Editing a minibinder against a cyanobacterial Agenet-like domain

The binder covers a surface of strands, loops and a short helical turn on an Agenet-like domain-containing protein from Cyanophyceae. Tryptophans and tyrosines cluster at one end, and a leucine sits among small polar residues at the other. Nothing here is measured: structures and binding effects are all computational predictions.

Target sequence: MKNKVLFGAIFMATWVGTLIPGALAASPCSVGQKAEVLWKEKWYPATVLKVNNNDNCYITYEGYDSSWNEWVGAERFRASFEVGDAVRILWKRKWYKGQVLEVSNDLYKITYDGYDSSWDEWVEPSRVSR

Starting binder: QKPNLMPGETEEDLKERQMQSDATYIYALMRNMAEARAAGEEPDPEVVRLFEENLGAFMKRNGIEDPEAAIALVIARQ

Predicted starting complex, target first:
Amino acid sequence: MKNKVLFGAIFMATWVGTLIPGALAASPCSVGQKAEVLWKEKWYPATVLKVNNNDNCYITYEGYDSSWNEWVGAERFRASFEVGDAVRILWKRKWYKGQVLEVSNDLYKITYDGYDSSWDEWVEPSRVSR
Amino acid sequence: QKPNLMPGETEEDLKERQMQSDATYIYALMRNMAEARAAGEEPDPEVVRLFEENLGAFMKRNGIEDPEAAIALVIARQ
Repeated sequence: MKNKVLFGAIFMATWVGTLIPGALAASPCSVGQKAEVLWKEKWYPATVLKVNNNDNCYITYEGYDSSWNEWVGAERFRASFEVGDAVRILWKRKWYKGQVLEVSNDLYKITYDGYDSSWDEWVEPSRVSR
Repeated sequence: QKPNLMPGETEEDLKERQMQSDATYIYALMRNMAEARAAGEEPDPEVVRLFEENLGAFMKRNGIEDPEAAIALVIARQ
């Protein structure tokens, strides 16, 4: 009856670089990328300023001065998306292509490519990836 | 017009997903309001408006006449 979404697997699948040996895997973040950073149990909007070879991202918090800038690792970092972005959505342990329709209250409303709007749904950020 | 079904899904499965999607969003709005009140603040009027609009639509689509029953269902689906 219920298919559990394995959120831990989502985060592991999002870190493709950890599945590719050789240290040349794509960085989990890119300079200029909009993101959210976990600080004291809340996700705050941020922008990536620098990346390093250890899968860490140097970020600035939106609305705060540079004295708050810091390096963060994967467990404190997640991509953020805007209306119109092409994304992948996790559903029943598979990633489907889709697009962000709305952003509201820490959720994304998404539509699935190749499916009509009856499948549009509100999803937690952990189900959405680039 | 009939929706395209995802592999292995029925029209009943689609309706269940739509109900879950509605509940997920309503619950997020409820938590936003609760967090404001816990901080000693009034909830954002736009969040209140969205909550009332989405709860009302949820009740209508699912034939629920009691708002408290609708809220209980939303919470139970988390």

Residues numbered 91 and above are the target's; lower numbers are the 78-residue binder's. The binder's N-terminal loop lies over the aromatic cluster of W91, Y112, Y115 and W119, and its first helix runs from W119 past E121 and W122 to S104, N105 and L107. Each design is compared with the baseline, the best so far.

L5E/S21E/Y25E is predicted to impair binding severely. In the baseline, loop residue L5 rests on W119, while on the first helix S21 lies against E121 and hydrogen-bonds to the W122 backbone, and Y25 hydrogen-bonds to S104 and touches L107 and W122. No reliable pose emerges. Three new carboxylates, one beside E121, plausibly suit this surface poorly.

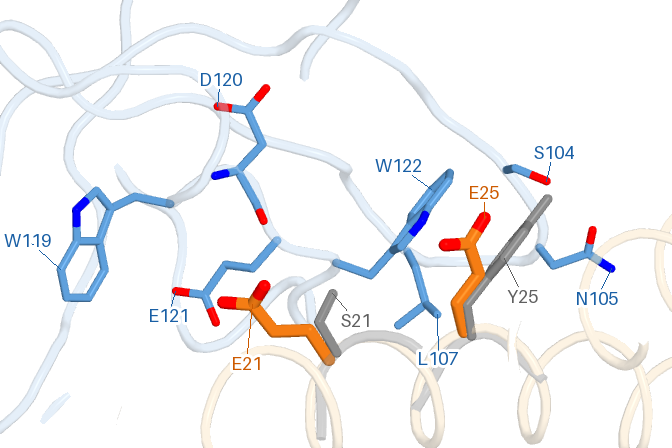
S21E and Y25E overlaid on the baseline pose near target S104, E121 and W122, with old side chains gray, new ones orange and target residues blue. Each close-up shows one of several predicted models, with close polar atoms joined by dashes; the description keeps to bonds found in a majority of the models.

For P3L/Y25V, we'd expect much weaker binding than the baseline's. P3 only grazes D116 and S118, so suspicion falls on valine, which lacks the reach and hydroxyl of Y25. The complex is too uncertain to check this.

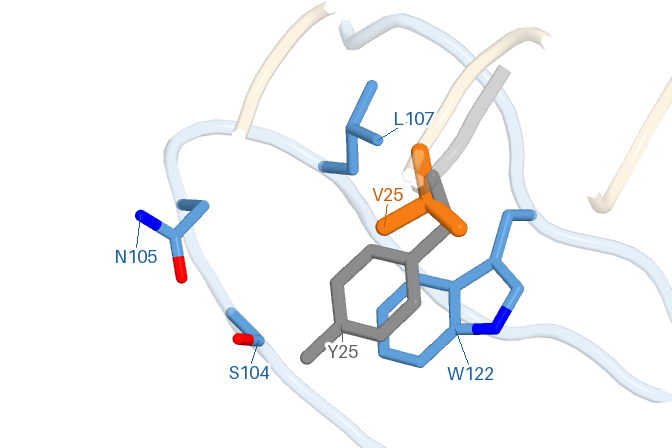
Y25V overlaid on the baseline pose beside target S104, L107 and W122.

Honestly, K2R/N4H/L29E looks like a large step backward in predicted binding. K2 hardly reaches D116, but N4 lies against Y115 with a backbone hydrogen bond to W119, and helix residue L29 meets N105. With no dependable placement, the cause stays open.

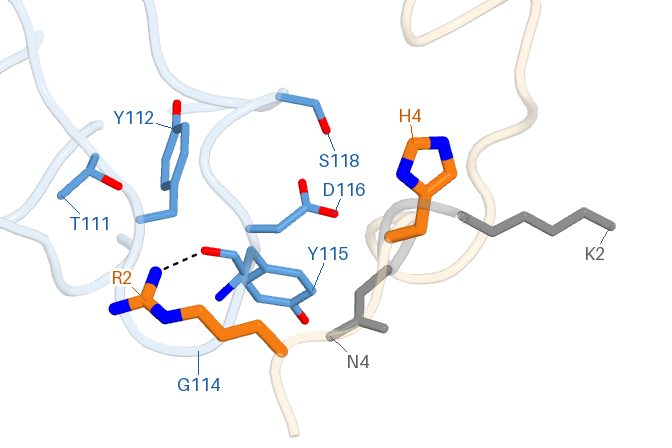
K2R and N4H near target G114, Y115 and D116.

L14F/N32Q gives a large predicted affinity loss. L14 nestles against S118 and W119, while N32, farther along the helix, just brushes N105. A rigid ring may fit poorly at 14, though the model offers no trustworthy pose.

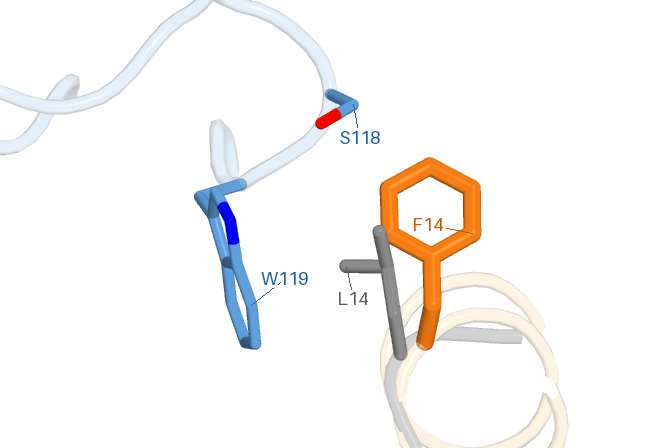
L14F overlaid on the baseline pose beside target S118 and W119.

With L14R/R17N engineered in, the target is predicted to find the binder a tighter partner. R14 keeps leucine's contacts with S118 and W119, as suits a long side chain able to lie along an indole. N17 retains W91 but gives up arginine's W119 contact and E121 salt bridge, and P7 now reaches Y96. Neither edit is isolated; both enter the baseline.

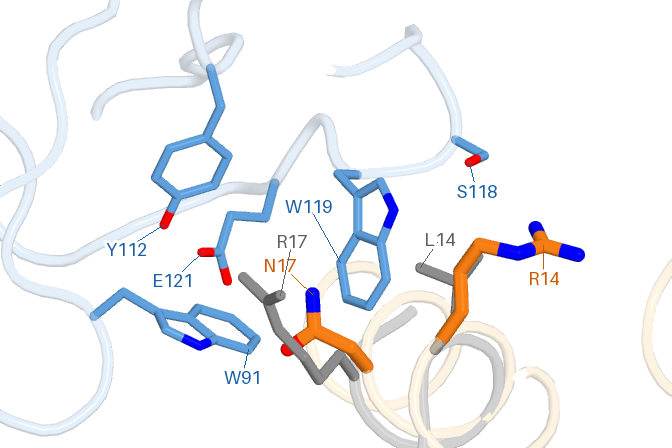
L14R and R17N among target W91, S118, W119 and E121.

P3N/M6I is predicted to bind less avidly than the baseline. Flexible M6 touches five aromatics: W91, Y96, Y112, Y115 and W119. Shorter, branched isoleucine keeps only Y96, suggesting it cannot reach into the cluster. The pose shifts and N4 loses Y115 and W119, while N3 only skims the target.

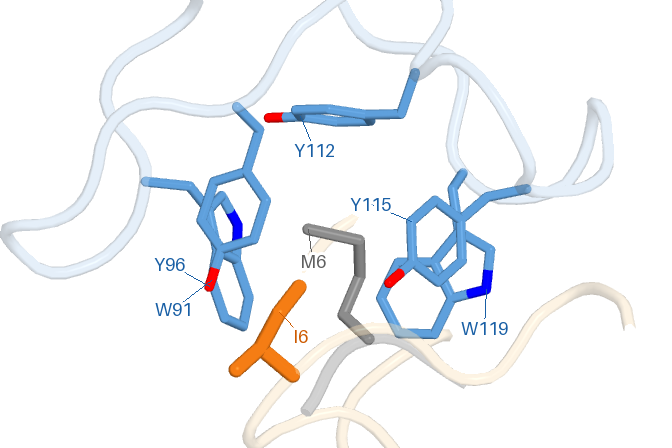
M6I beside target W91, Y96, Y112, Y115 and W119.

N17R/Y25L/R61K is expected to impair binding greatly. It restores arginine beside W91, removes the hydroxyl that bonds to S104, and alters a second-helix position without steady target contact. No convincing complex forms, and the effects cannot be separated.

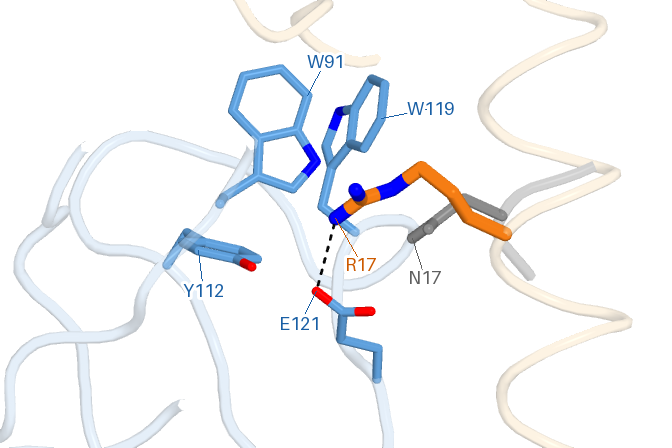
N17R near target W91, W119 and E121.

For L5M/E9D/S21A, we'd expect far weaker binding. Methionine replaces the leucine on W119, aspartate shortens the loop side chain that salt-bridges to K92, and alanine removes the hydroxyl near the W122 backbone. Even these modest changes leave the pose unresolved.

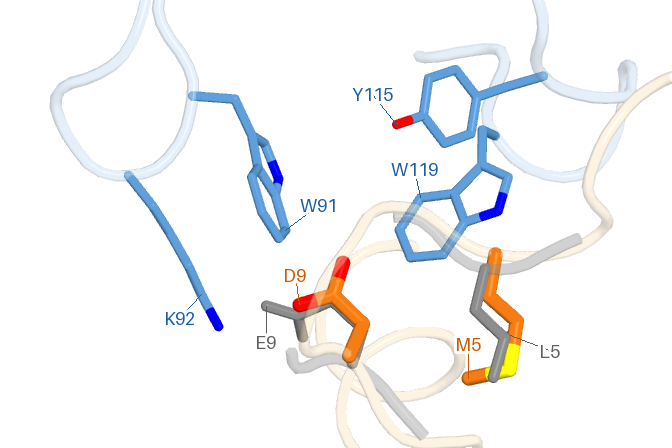
L5M and E9D near target W91, K92 and W119.

N4S/M6R/E9Y looks like a big step backward in modelled binding, and its pose is uncertain. S4 appears to keep only the backbone bond to W119, R6 misses Y96, and Y9 trades the K92 salt bridge for packing. L5 and P7 also lose their partners. A charge inside the aromatic cluster may be costly.

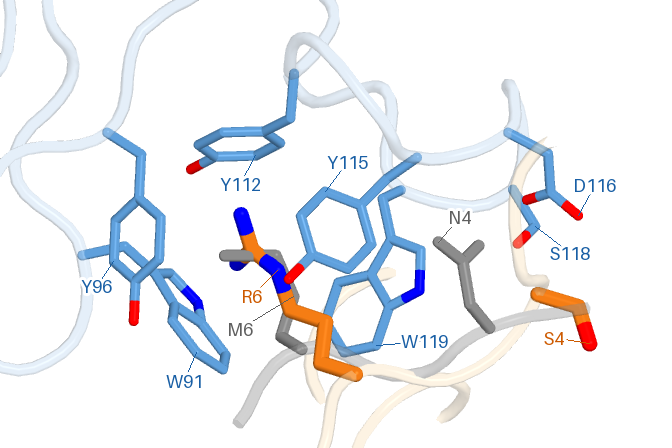
N4S and M6R among target W91, Y96, Y115 and W119.

L5K/L50Y brings a large predicted affinity loss. K5 leaves W119 and scarcely touches Y115, while Y50, on the second helix, loses leucine's faint contact with S104. N17 gains hydrogen bonds to W91 and E121, and D13 replaces E9 as the partner of K92. Losing hydrophobic cover on W119 may outweigh those bonds.

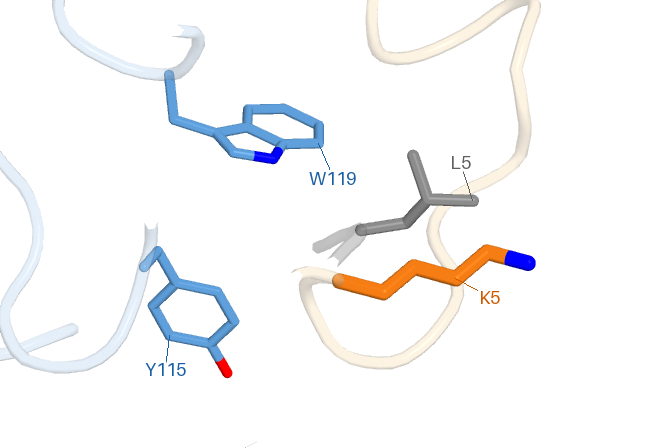
L5K near target Y115 and W119.

Given P3K/N4V/N32Q, the target is expected to find a looser partner. K3 adds backbone hydrogen bonds with G114 and D116 and packs against Y115, and Q32 bonds to N105. V4 keeps the backbone bond to W119 but loses asparagine's G114 hydrogen bond and Y115 contact. The added contacts evidently do not compensate.

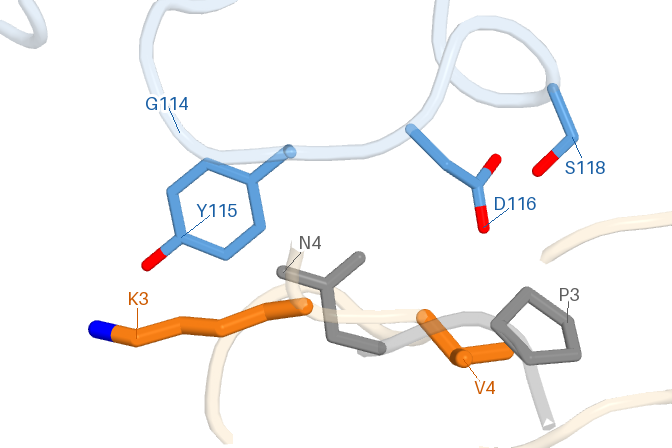
P3K and N4V beside target G114, Y115 and D116.

N4F/R14Y/V47F is predicted to bind far less avidly. Rings replace N4 by Y115, R14 by W119, and V47, a second-helix residue that barely reaches N105. Crowding is conceivable, but no credible pose is available to show it.

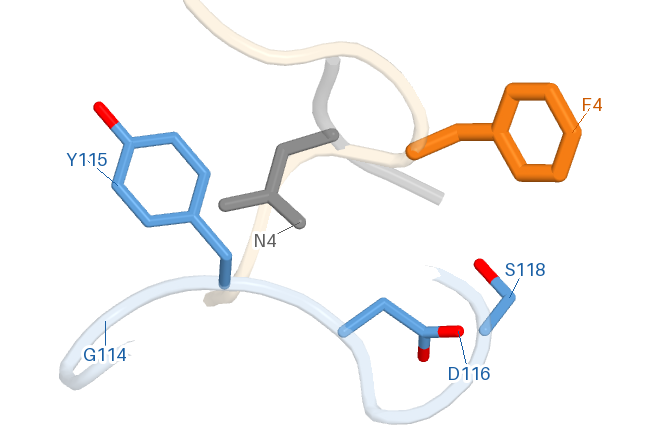
N4F near target G114, Y115 and D116.

M6G/R14K/Y25L drastically weakens computed binding, and the binder finds no settled position. Lysine keeps the charge beside W119, but glycine empties the aromatic cluster and leucine cannot hydrogen-bond to S104, so both ends of the interface plausibly suffer.

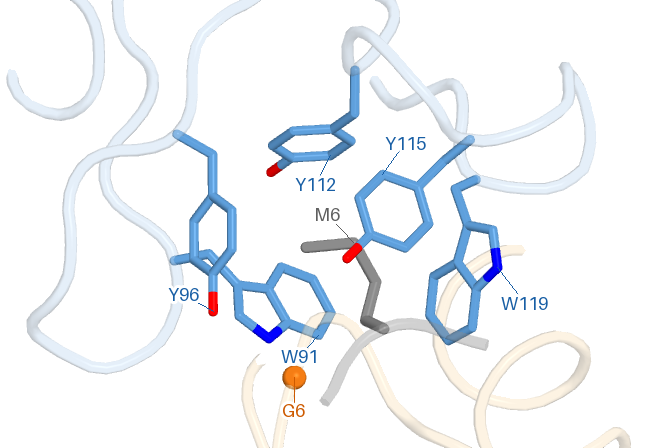
M6G overlaid on the baseline pose among target W91, Y96, Y112, Y115 and W119.

For E9S/M19I/E53R, we'd expect stronger binding than the baseline's. S9 drops the K92 salt bridge and only grazes W91 and W119. Positions 19 and 53, on the first and second helices, make no steady target contact before or after. N17 now hydrogen-bonds to W91 and E121, and Y25 touches L107. Those bonds also appeared with L5K/L50Y, so they are not a full explanation. All three edits carry forward.

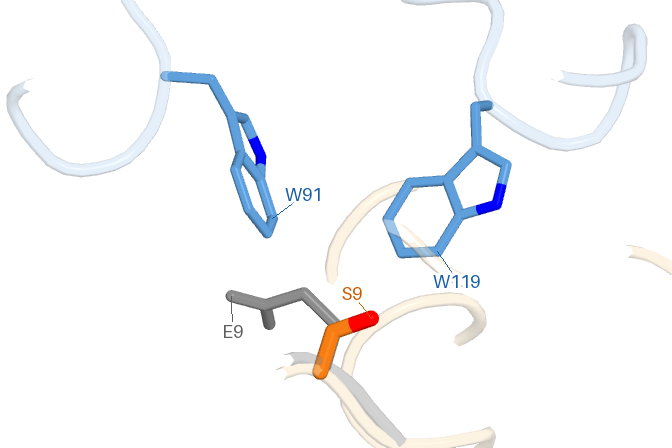
E9S near target W91 and W119, with the old binder overlaid on the new pose.

Honestly, L29S/A76R looks like a step backward in predicted binding. S29 swaps leucine's packing on N105 for a hydrogen bond, and Y25 and A28 also meet N105. Position 76, on the third helix, stays clear of the target. The contacts do not explain the loss.

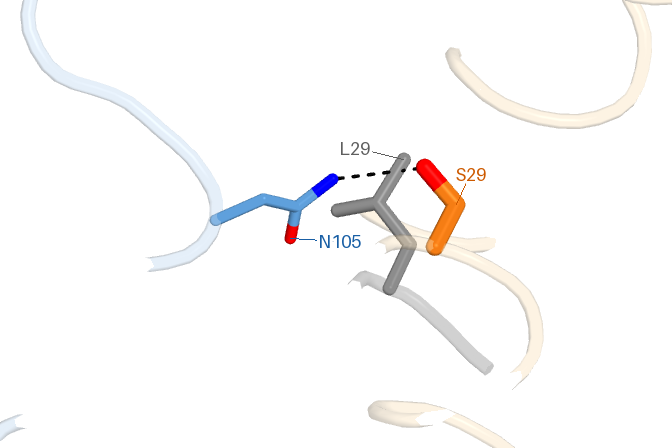
L29S beside target N105.

D13T/T24L/R61K yields a predicted affinity gain. On the first helix, D13 barely reached W119, whereas T13 packs against W91. L24 extends threonine's L107 contact to V123 and E124, and the pose shifts. K61 has no steady target contact. Added nonpolar packing is a plausible cause, though no edit is isolated. This becomes the baseline.

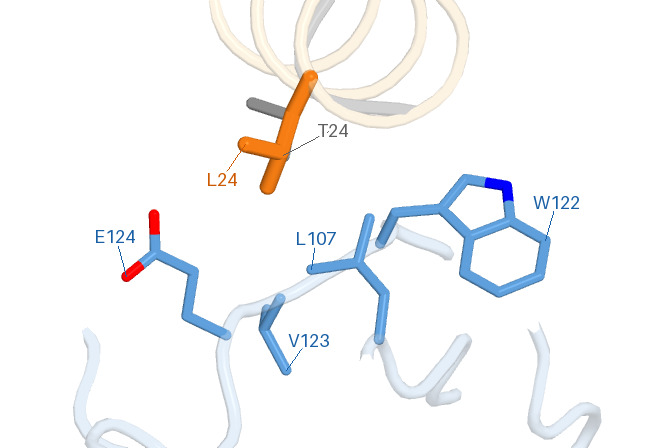
T24L beside target L107, V123 and E124.

With R14F/Y25H/E46D, the target is predicted to find a much looser partner. F14 still contacts S118 and W119, H25 hydrogen-bonds to both S104 and W122, and D46, on the second helix, stays off the interface. However, T13 and N17 lose W91, and Q18 loses its bond to the S118 backbone. The damage may lie in how the helix sits.

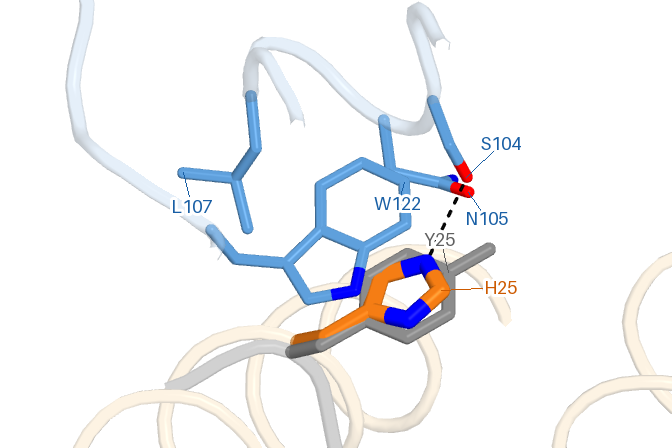
Y25H beside target S104, L107 and W122.

N4H/N17Y/Y25L is expected to bind less avidly than the baseline. H4 loses Y115. Y17 packs against W91 and W119 and bonds to K92, but forfeits asparagine's hydrogen bonds to W91 and E121. L25 touches L107 and W122 but loses S104, and T13 leaves W91. Packing seems a poor exchange for these polar contacts.

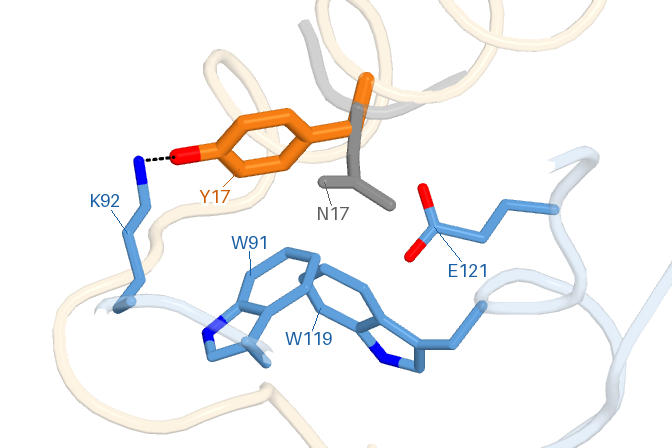
N17Y among target W91, K92, W119 and E121.

P3H/M6Y/R14Y is predicted to impair binding. H3 remains marginal, Y14 keeps S118 and W119, and Y6 reaches four of the aromatics but misses Y115. N4 also loses Y115, and N17 loses both hydrogen bonds. The stiffer rings may displace their neighbours.

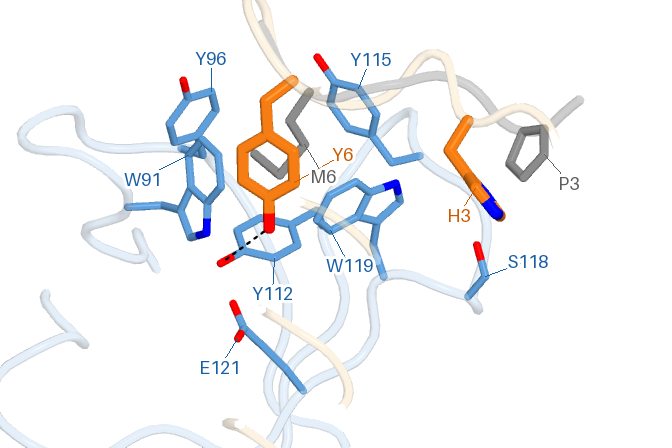
P3H and M6Y near target W91, Y96, Y115 and W119, with the old binder overlaid on the new pose.

The best design overall is the baseline carrying E9S/D13T/L14R/R17N/M19I/T24L/E53R/R61K. Its modelled interface is confident, and it is predicted to bind far better than the start.

Final binder: QKPNLMPGSTEETRKENQIQSDALYIYALMRNMAEARAAGEEPDPEVVRLFERNLGAFMKKNGIEDPEAAIALVIARQ

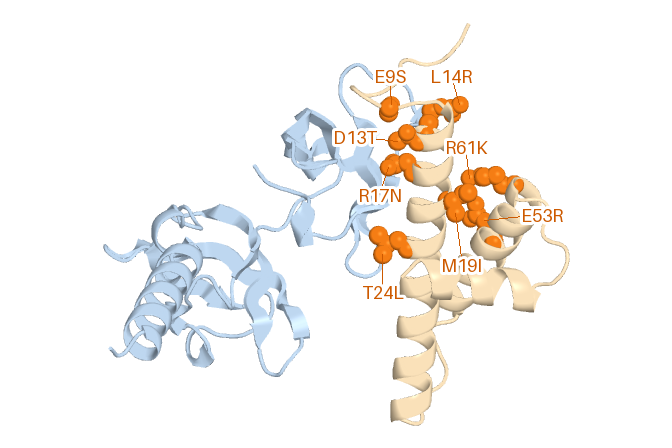
The final complex, with the target pale blue, the binder pale orange and side chains that differ from the start as orange spheres.

Because edits always came in groups, single-position preferences are inferences. In the binder's loop, the predictions favor a flexible, uncharged M6 within the target's aromatic cluster, with N4 against Y115, hydrophobic L5 on W119 and P7 on Y96. Along the helix they favor T13 on W91, R14 along W119, and a compact, polar N17 bridging W91 and E121. Q18 and S21 supply hydrogen bonds to the target backbone. At the far end, they favor leucine at 24 over L107 and V123, A28 against L107, and tyrosine at 25, which combines a bond to S104 with packing on W122.

The predictions argue against replacing N4, L5, M6 or Y25, and against an aromatic ring at 14, since every design containing such an edit falls behind. The starting salt bridges to K92 and E121 appear dispensable, and extra hydrogen bonds at the edge of the site do not by themselves improve predicted binding.